Side-chain changes in a minibinder against a Chloroflexota histidine phosphatase family protein

The starting design is an 82-residue minibinder that lays two strands, a loop and a helix against its target, a histidine phosphatase family protein from Chloroflexota. All structures and effects described here come from computation and remain unverified by measurement.

The target sequence is: MKNLLLMRHAKSSFKEGEMPDFERPLSKRGEKDAPRMGKLLKDKNLVPDLILSSTAVRASRTAELVAEKCGYKGEIVYIQSLYLGEPEAYLEALRDLKDEDDRLQTVLVIGHNPGLESLLQLLTDHLDCLPTSAIAYLKVPVRSWSALTPQIIAGLENLWRPRDLK

The starting binder sequence is: MKVEILKELEVKRSKHGSIPSITYYYLARVDGVEYLVIVEIISWEEGEKPVFFLKPLNGEEVDEKTLKEHMEGFREFYKERQ

Backbone model:
Amino acid sequence: MKNLLLMRHAKSSFKEGEMPDFERPLSKRGEKDAPRMGKLLKDKNLVPDLILSSTAVRASRTAELVAEKCGYKGEIVYIQSLYLGEPEAYLEALRDLKDEDDRLQTVLVIGHNPGLESLLQLLTDHLDCLPTSAIAYLKVPVRSWSALTPQIIAGLENLWRPRDLK
Amino acid sequence: MKVEILKELEVKRSKHGSIPSITYYYLARVDGVEYLVIVEIISWEEGEKPVFFLKPLNGEEVDEKTLKEHMEGFREFYKERQ
Repeated sequence: MKNLLLMRHAKSSFKEGEMPDFERPLSKRGEKDAPRMGKLLKDKNLVPDLILSSTAVRASRTAELVAEKCGYKGEIVYIQSLYLGEPEAYLEALRDLKDEDDRLQTVLVIGHNPGLESLLQLLTDHLDCLPTSAIAYLKVPVRSWSALTPQIIAGLENLWRPRDLK
Repeated sequence: MKVEILKELEVKRSKHGSIPSITYYYLARVDGVEYLVIVEIISWEEGEKPVFFLKPLNGEEVDEKTLKEHMEGFREFYKERQ
């Protein structure tokens, strides 16, 4: 049984001009919400063993803030294919994990919609929305990440939104 | 909940890596709200799983709870026709 945490990046700002989407930074609200979600993970005893993130600025910054607040000590693994990726990209990233000695019990993935909402629907049959900074907590009935497939039925244990926190 | 298919639109074939998918597009109405409906069927080894999205039309805003309810209703409607 593995713990999968799916997180949509925190709220980004809208910038005028020629700024590429990839470079859009977090808004002031996003900078506030991401560490609150990191504290939530620590308080729930869900500090990740590994953090995977899209390479986009808004995702990588979210990952840094969450890692700092939850007490994650490892390196954050940045994966380009998660940037606006389809659900397959997330599945492939998870299936490719080298989990010798069963050390990767809890994995946090930080990415984008609609791919993350698609993955949630695919794995759990839940049609819940993932607003920015939301974390969906899944229980995945596999012994190894390499056994993850779209046909797996995972349980949705919880879905936390920043507005649900104090 | 009343679900109506107003028009069957485009059918699109693609691959996720080496895995084929078929995407169906519909114009539909759910409890009076019109949507572009996207049903993506992903084929993976021993099965197919649809993924559903409903995008409101005509600039309508639909709150998250209502959208979830309408998506659930469309999914039930869709599966009964399969």

On the binder's fourth strand, Val51 and Phe53 rest against the target helix running from Pro114 to Leu122. Binder Phe52 makes a backbone hydrogen bond to target Gln121, and binder Lys49 bonds to the backbone of target Leu122 and Pro150. Trp44, on the third strand, covers target Arg95, Thr149 and Pro150, while the loop bearing His16 meets target Glu86 and Glu88. The binder's first helix surrounds target Leu127 with Met71, Glu72 and Arg75, and forms salt bridges from Glu64 to target Arg161 and Arg163 and from Lys68 to target Asp128. Each variant below alters the binder and is made from, and compared with, the running best, initially this design.

V51I/E72D has a predicted consequence for complex formation: a loss. Val51 lies against target Ser118 and Gln121, and Glu72 against target Leu127, but the variant cannot be placed reliably on the target. Isoleucine adds bulk and aspartate shortens the reach toward the leucine; either could be responsible.

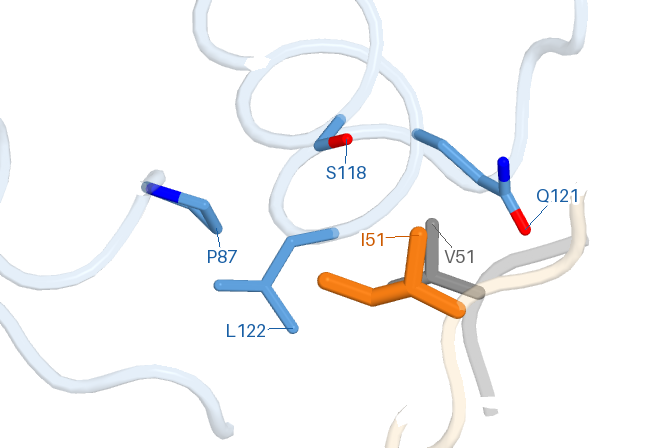
V51I beside target Ser118, Gln121 and Leu122, with the old side chain in gray, the new one in orange and target residues in blue. Each close-up shows one of several predicted models, with close polar atoms joined by dashes; some don't hold up in repeat predictions, and the text doesn't count them.

E64D/E72D is predicted to bind more weakly than the running best. Both changes keep the negative charge but remove a methylene group, and no dependable binding mode emerges. Aspartate may be too short to preserve the salt bridges from Glu64 to target Arg161 and Arg163, or the contact from Glu72 to target Leu127. E72D is common to both variants so far but has not been isolated.

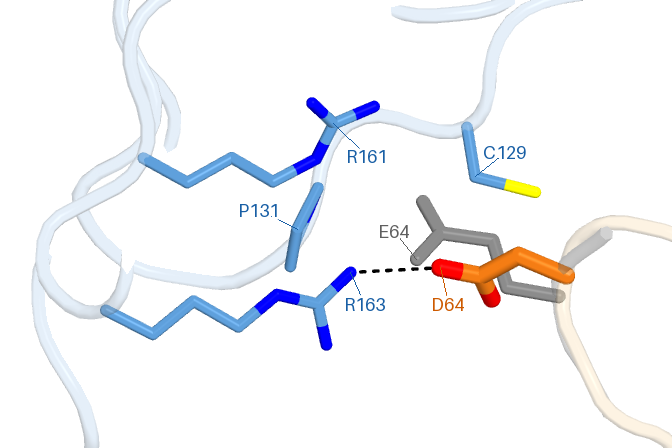
E64D with target Cys129, Arg161 and Arg163.

Our calculations indicate that V51T strongly favors complex formation. Threonine has valine's branched shape, with a hydroxyl in place of one methyl. It keeps the contacts with target Ser118 and Gln121 and adds Leu122. Elsewhere, binder Ser14 gains a hydrogen bond to target Glu86 and binder Ile19 meets target Leu91. The hydroxyl itself makes no hydrogen bond to the target, and the local contacts hardly explain so large a gain. V51T is carried forward.

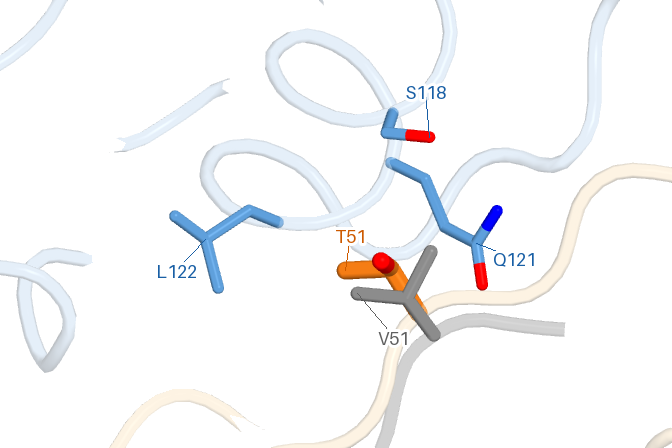
V51T with target Ser118, Gln121 and Leu122.

For M71K, the computed consequence is a large loss. Met71 sets a flexible, nonpolar side chain against target Leu127, whereas the lysine variant finds no well-defined position on the target. Bringing a charge next to a leucine can be costly, although without a reliable structure the cause remains open.

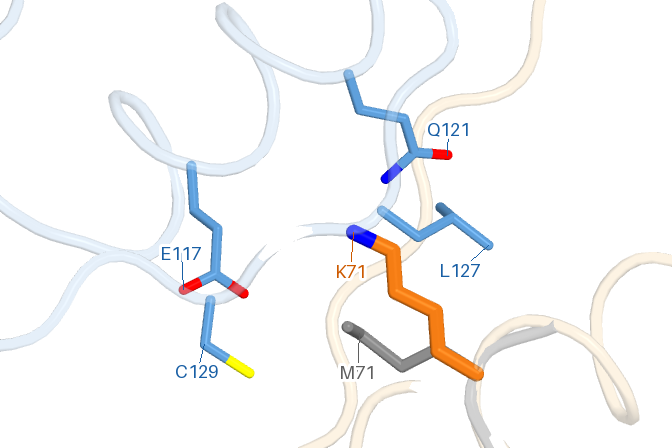
M71K laid onto the earlier design's pose, with target Glu117, Gln121, Leu127 and Cys129.

I42E/E72I is predicted to be much weaker than the running best. Ile42, on the third strand, sits among target Pro87, Leu122 and Pro150, a nonpolar setting that should suit a carboxylate poorly. Isoleucine at 72 puts a branched side chain into the helix facing target Leu127. The model gives no trustworthy complex, and the two effects cannot be separated.

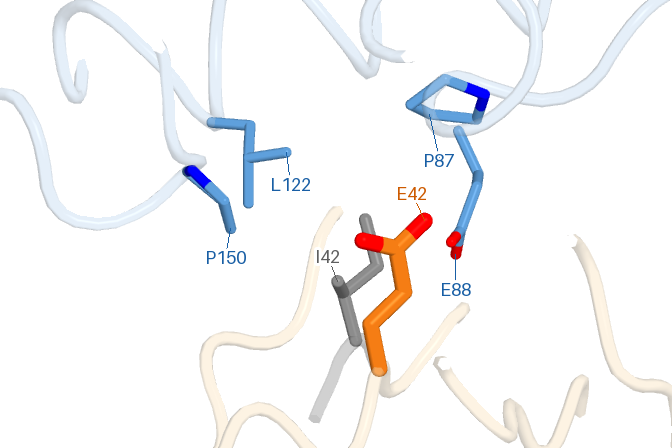
I42E with target Pro87, Glu88, Leu122 and Pro150.

The calculations show E40N strongly favoring complex formation. Glu40, also on the third strand, touches target Pro87 but holds its negative charge close to target Glu86 and Glu88. Asparagine keeps the proline contact without the charge, so relief of repulsion is the likely explanation. Neighboring Ile42 now reaches target Glu88 as well. E40N joins V51T in the running best.

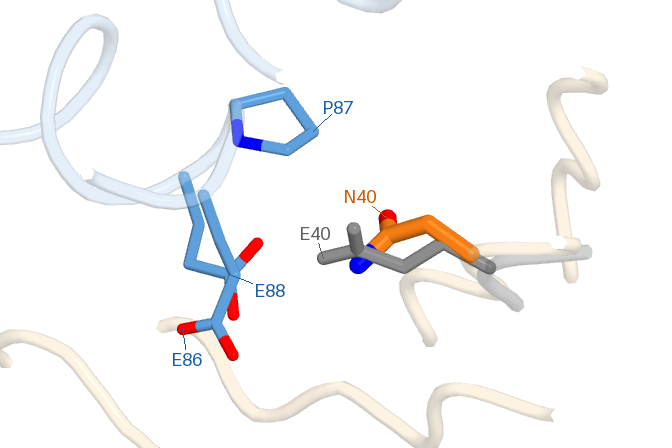
E40N with target Glu86, Pro87 and Glu88.

M71K, now made in the V51T/E40N background, comes out as a large predicted loss. Once more the methionine against target Leu127 gives way to a lysine, and the binder's placement becomes uncertain. Removing the repulsion at position 40 is not enough to accommodate this change.

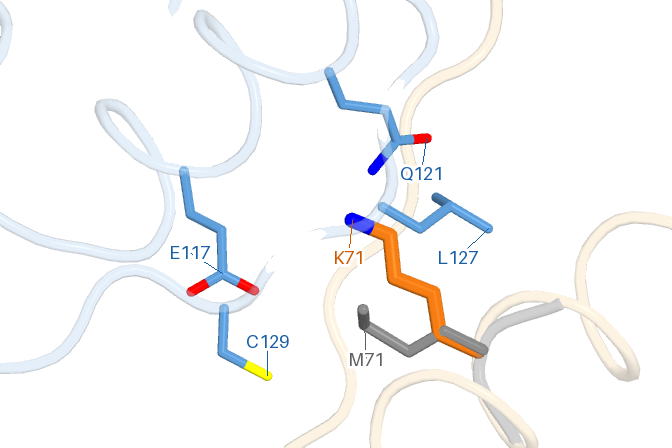
M71K laid onto the earlier design's pose, near target Glu117 and Leu127.

H16R and the running best are about equivalent in predicted binding. Arginine, like histidine, lies against target Glu88, Ala89 and Glu92. A positive charge might seem well suited to this acidic patch, but it forms no salt bridge, and the bridge from binder Glu64 to target Arg163 disappears. The change is not kept.

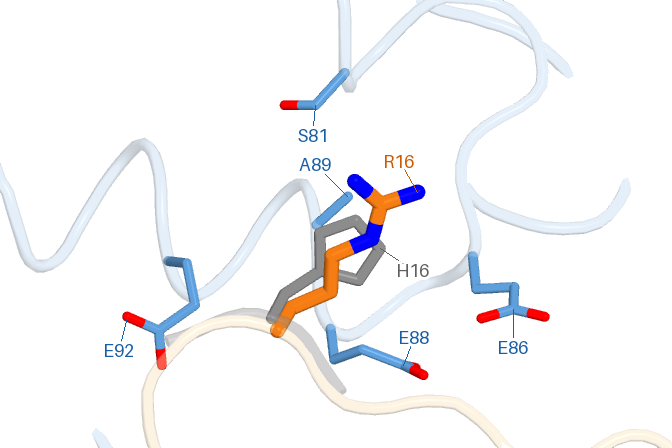
H16R with target Glu86, Glu88, Ala89 and Glu92.

According to the calculations, T51L/F52S disfavors complex formation. Leucine retains threonine's contacts with target Ser118, Gln121 and Leu122 and extends to Pro87, while Ser52 preserves the backbone hydrogen bond to target Gln121. Binder Lys68 loses touch with target Leu127. These contacts do not clearly account for the loss; leucine may crowd the site, or the Phe52 ring may support the binder's own fold.

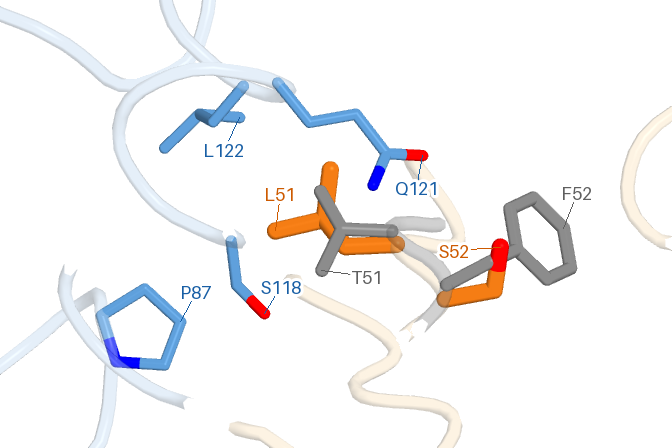
T51L/F52S with target Pro87, Ser118, Gln121 and Leu122.

The modelled consequence of P50N is no real difference. Position 50, on the fourth strand, only grazes target Gln121 with either side chain. Adjacent Lys49 gains contacts with target Pro150, Gln151 and the backbone of Ile152, but binder Lys12 loses a salt bridge to target Glu86. These shifts may offset one another, and proline stays.

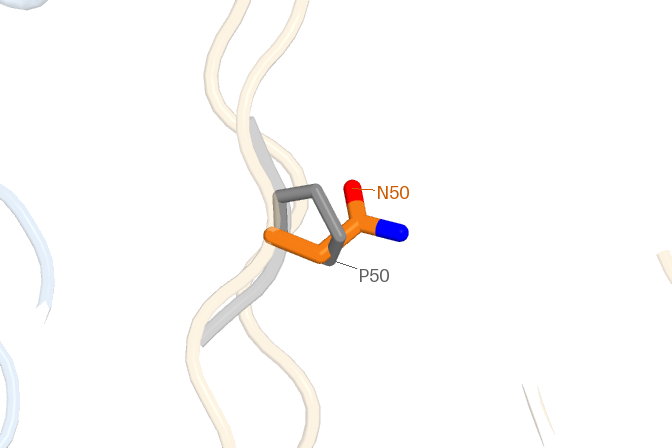
P50N, with no target residue close enough to be drawn.

Against the running best, S21Q/L67F is computed to be much weaker. Ser21, on the second strand, hydrogen bonds to target Glu88; the longer glutamine leans on that residue and bonds to Glu86 instead. In the helix, phenylalanine touches target Cys129 as leucine did. Binder Lys12 loses its bridge to target Glu86, and binder Glu64 its contact with target Cys129. Each larger side chain may displace a neighbor, but neither can be singled out.

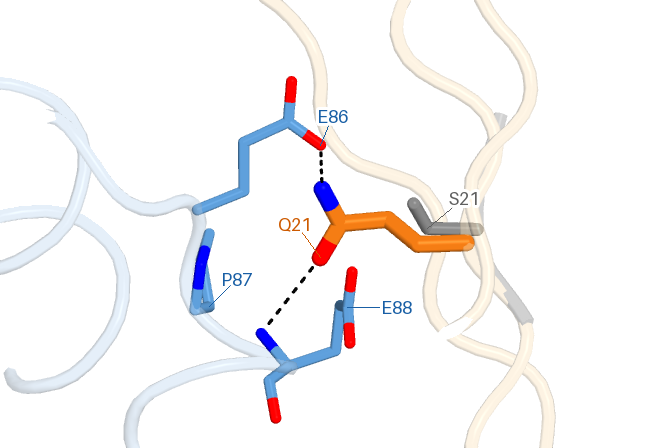
S21Q with target Glu86, Pro87 and Glu88.

Our calculations indicate that H16R/M71K favors complex formation. Lys71 keeps the contact with target Leu127, hydrogen bonds to its backbone and forms a salt bridge with target Glu117. In this arrangement lysine plausibly does two jobs, its hydrocarbon stem standing in for methionine while its charged tip finds polar partners. Arg16, however, has no persistent contact with the target. On this same background H16R alone is neutral and M71K alone is much worse, so the gain belongs to the pair, for reasons the contacts do not reveal. Both changes are carried forward.

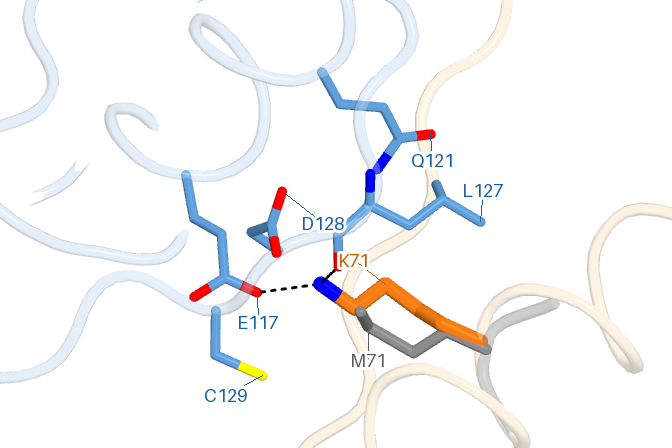
M71K with target Glu117, Leu127 and Asp128.

T51Y/F53R brings a large predicted loss in complex formation. Thr51 fits against target Ser118, Gln121 and Leu122, and Phe53 covers target Asn113, Pro114 and Glu117. With a bulky ring at the first site and a charge replacing the ring at the second, the binder has no convincing placement. Crowding and lost nonpolar contact are both plausible causes.

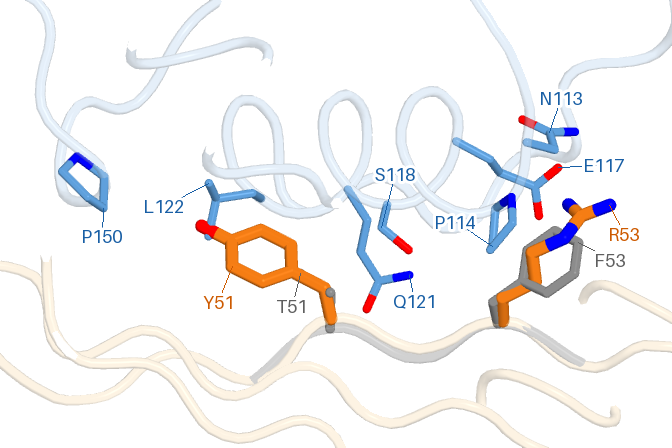
T51Y/F53R laid onto the earlier design's pose, with target Pro114, Glu117, Ser118, Gln121 and Leu122.

L67K is expected to bind far more weakly than the running best. Leu67 rests against target Cys129, and with lysine there the model cannot settle on a complex. The site probably needs an uncharged side chain: unlike position 71, it has no acidic target residue among its contacts to compensate the charge.

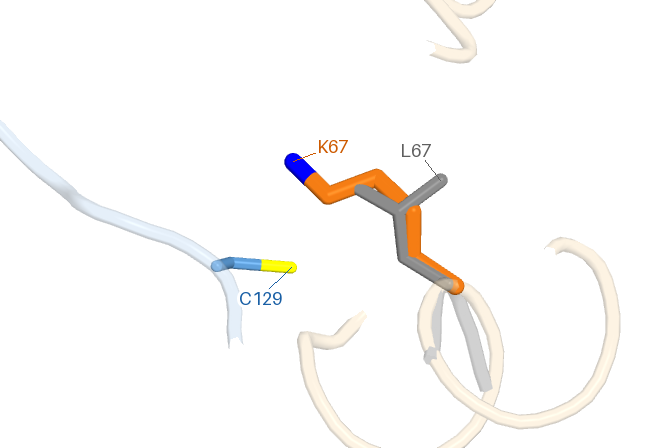
L67K laid onto the earlier design's pose, with target Cys129.

In the calculations, F53N disfavors complex formation. Asparagine still touches target Pro114 and gains a hydrogen bond to target Ser118, as does binder Thr51. It gives up the ring's contacts with target Asn113 and Glu117, however, and binder Lys71 loses its bond to the backbone of target Leu127. The new hydrogen bonds apparently do not repay the loss of a broad aromatic surface.

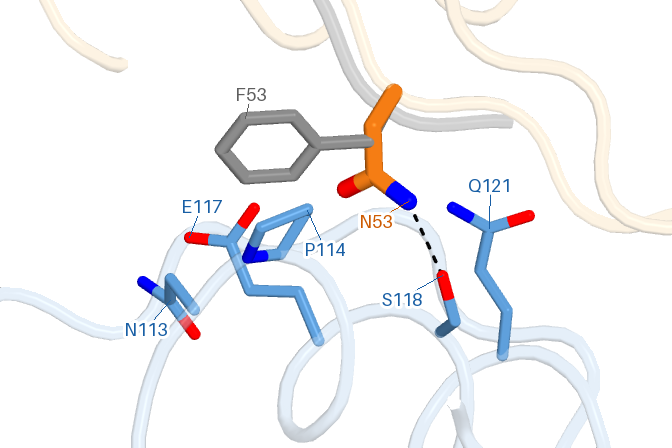
F53N with target Asn113, Pro114, Glu117 and Ser118.

For F53Y, the predicted consequence is essentially no difference. Tyrosine covers target Asn113, Pro114 and Glu117 just as phenylalanine does, and its hydroxyl adds no bond to the target. Taken with F53N, this suggests that the ring is what matters here. Phe53 is retained.

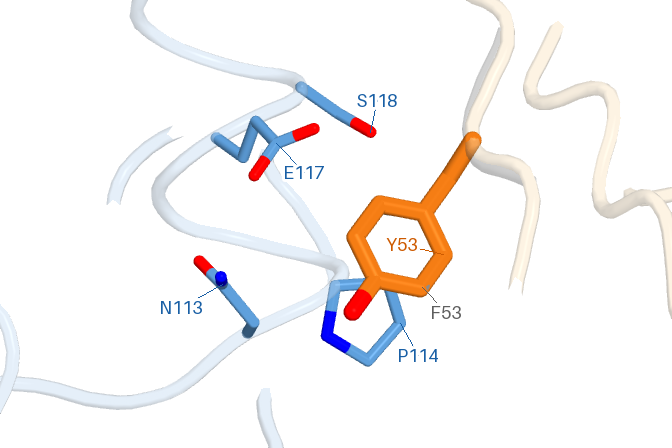
F53Y with target Asn113, Pro114 and Glu117.

I19L is roughly equivalent to the running best in modelled binding. Both isomers lie in a binder loop against target Glu88, Leu91 and Glu92. Leucine also reaches target Pro150, and binder Ser18 gains a hydrogen bond to target Arg95, but the backbone bond from position 19 to target Glu92 is lost. The trade appears even, and Ile19 stays.

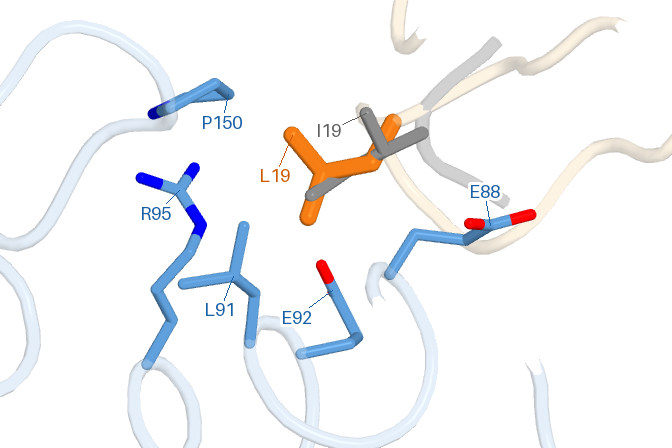
I19L with target Glu88, Leu91, Glu92 and Pro150.

Our calculations indicate that T51V, which restores the starting residue, is about neutral toward complex formation. Valine now touches the same target residues as threonine: Ser118, Gln121 and Leu122. The large earlier gain from V51T therefore seems to depend on the background, and the small branched shape may matter more than the hydroxyl. Thr51 is kept.

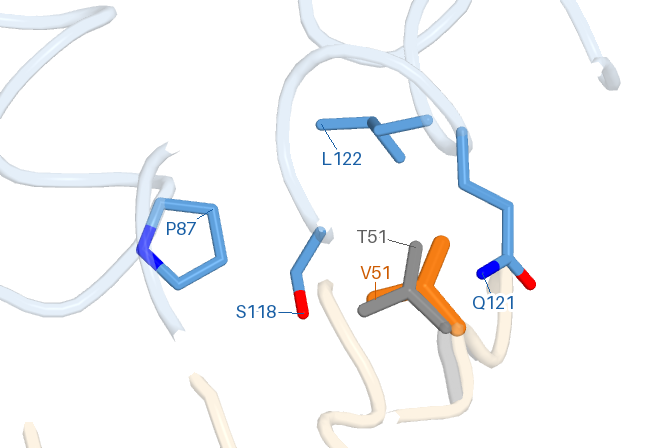
T51V with target Ser118, Gln121 and Leu122.

The best design overall carries H16R/E40N/V51T/M71K. It is predicted to bind far better than the starting design, and its interface is modelled with confidence.

Its sequence is: MKVEILKELEVKRSKRGSIPSITYYYLARVDGVEYLVIVNIISWEEGEKPTFFLKPLNGEEVDEKTLKEHKEGFREFYKERQ

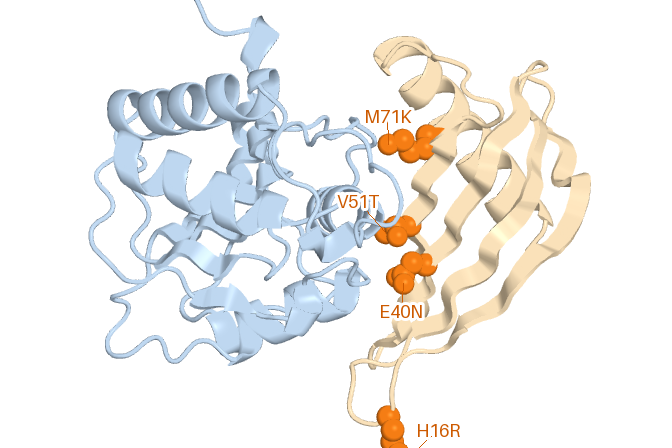
The whole final complex, with the target in pale blue, the binder in pale orange and the side chains that differ from the start as orange spheres.

On the binder's strands, the predictions favor a small branched residue, threonine or valine, at 51 against target Ser118, Gln121 and Leu122, and an aromatic ring at 53 over target Pro114. Larger residues at 51 appear only in poorer variants, though always with a second change. Position 40 does better as neutral asparagine than as glutamate beside target Glu86 and Glu88, and either isoleucine or leucine serves at 19 against target Leu91. The best design also keeps nonpolar Ile42 and Trp44 near target Pro150, a short Ser21 bonded to target Glu88, and the hydrogen bonds from Lys49 and the Phe52 backbone. Positions 16 and 50 tolerate the single changes tried.

Along the binder's helix, the predictions favor leucine at 67 against target Cys129 and long side chains at 68, 71, 72 and 75 around target Leu127. Opposite charges pair binder Glu64 with target Arg161 and Arg163, binder Lys68 with target Asp128, and binder Arg75 with target Asp125. Lysine at 71 adds a bridge to target Glu117 but is favored only together with Arg16. The models argue against an acid at 40, a lysine at 67 and loss of the ring at 53 and, less firmly because the changes come in pairs, against a charge at 42 or shortening Glu64 and Glu72.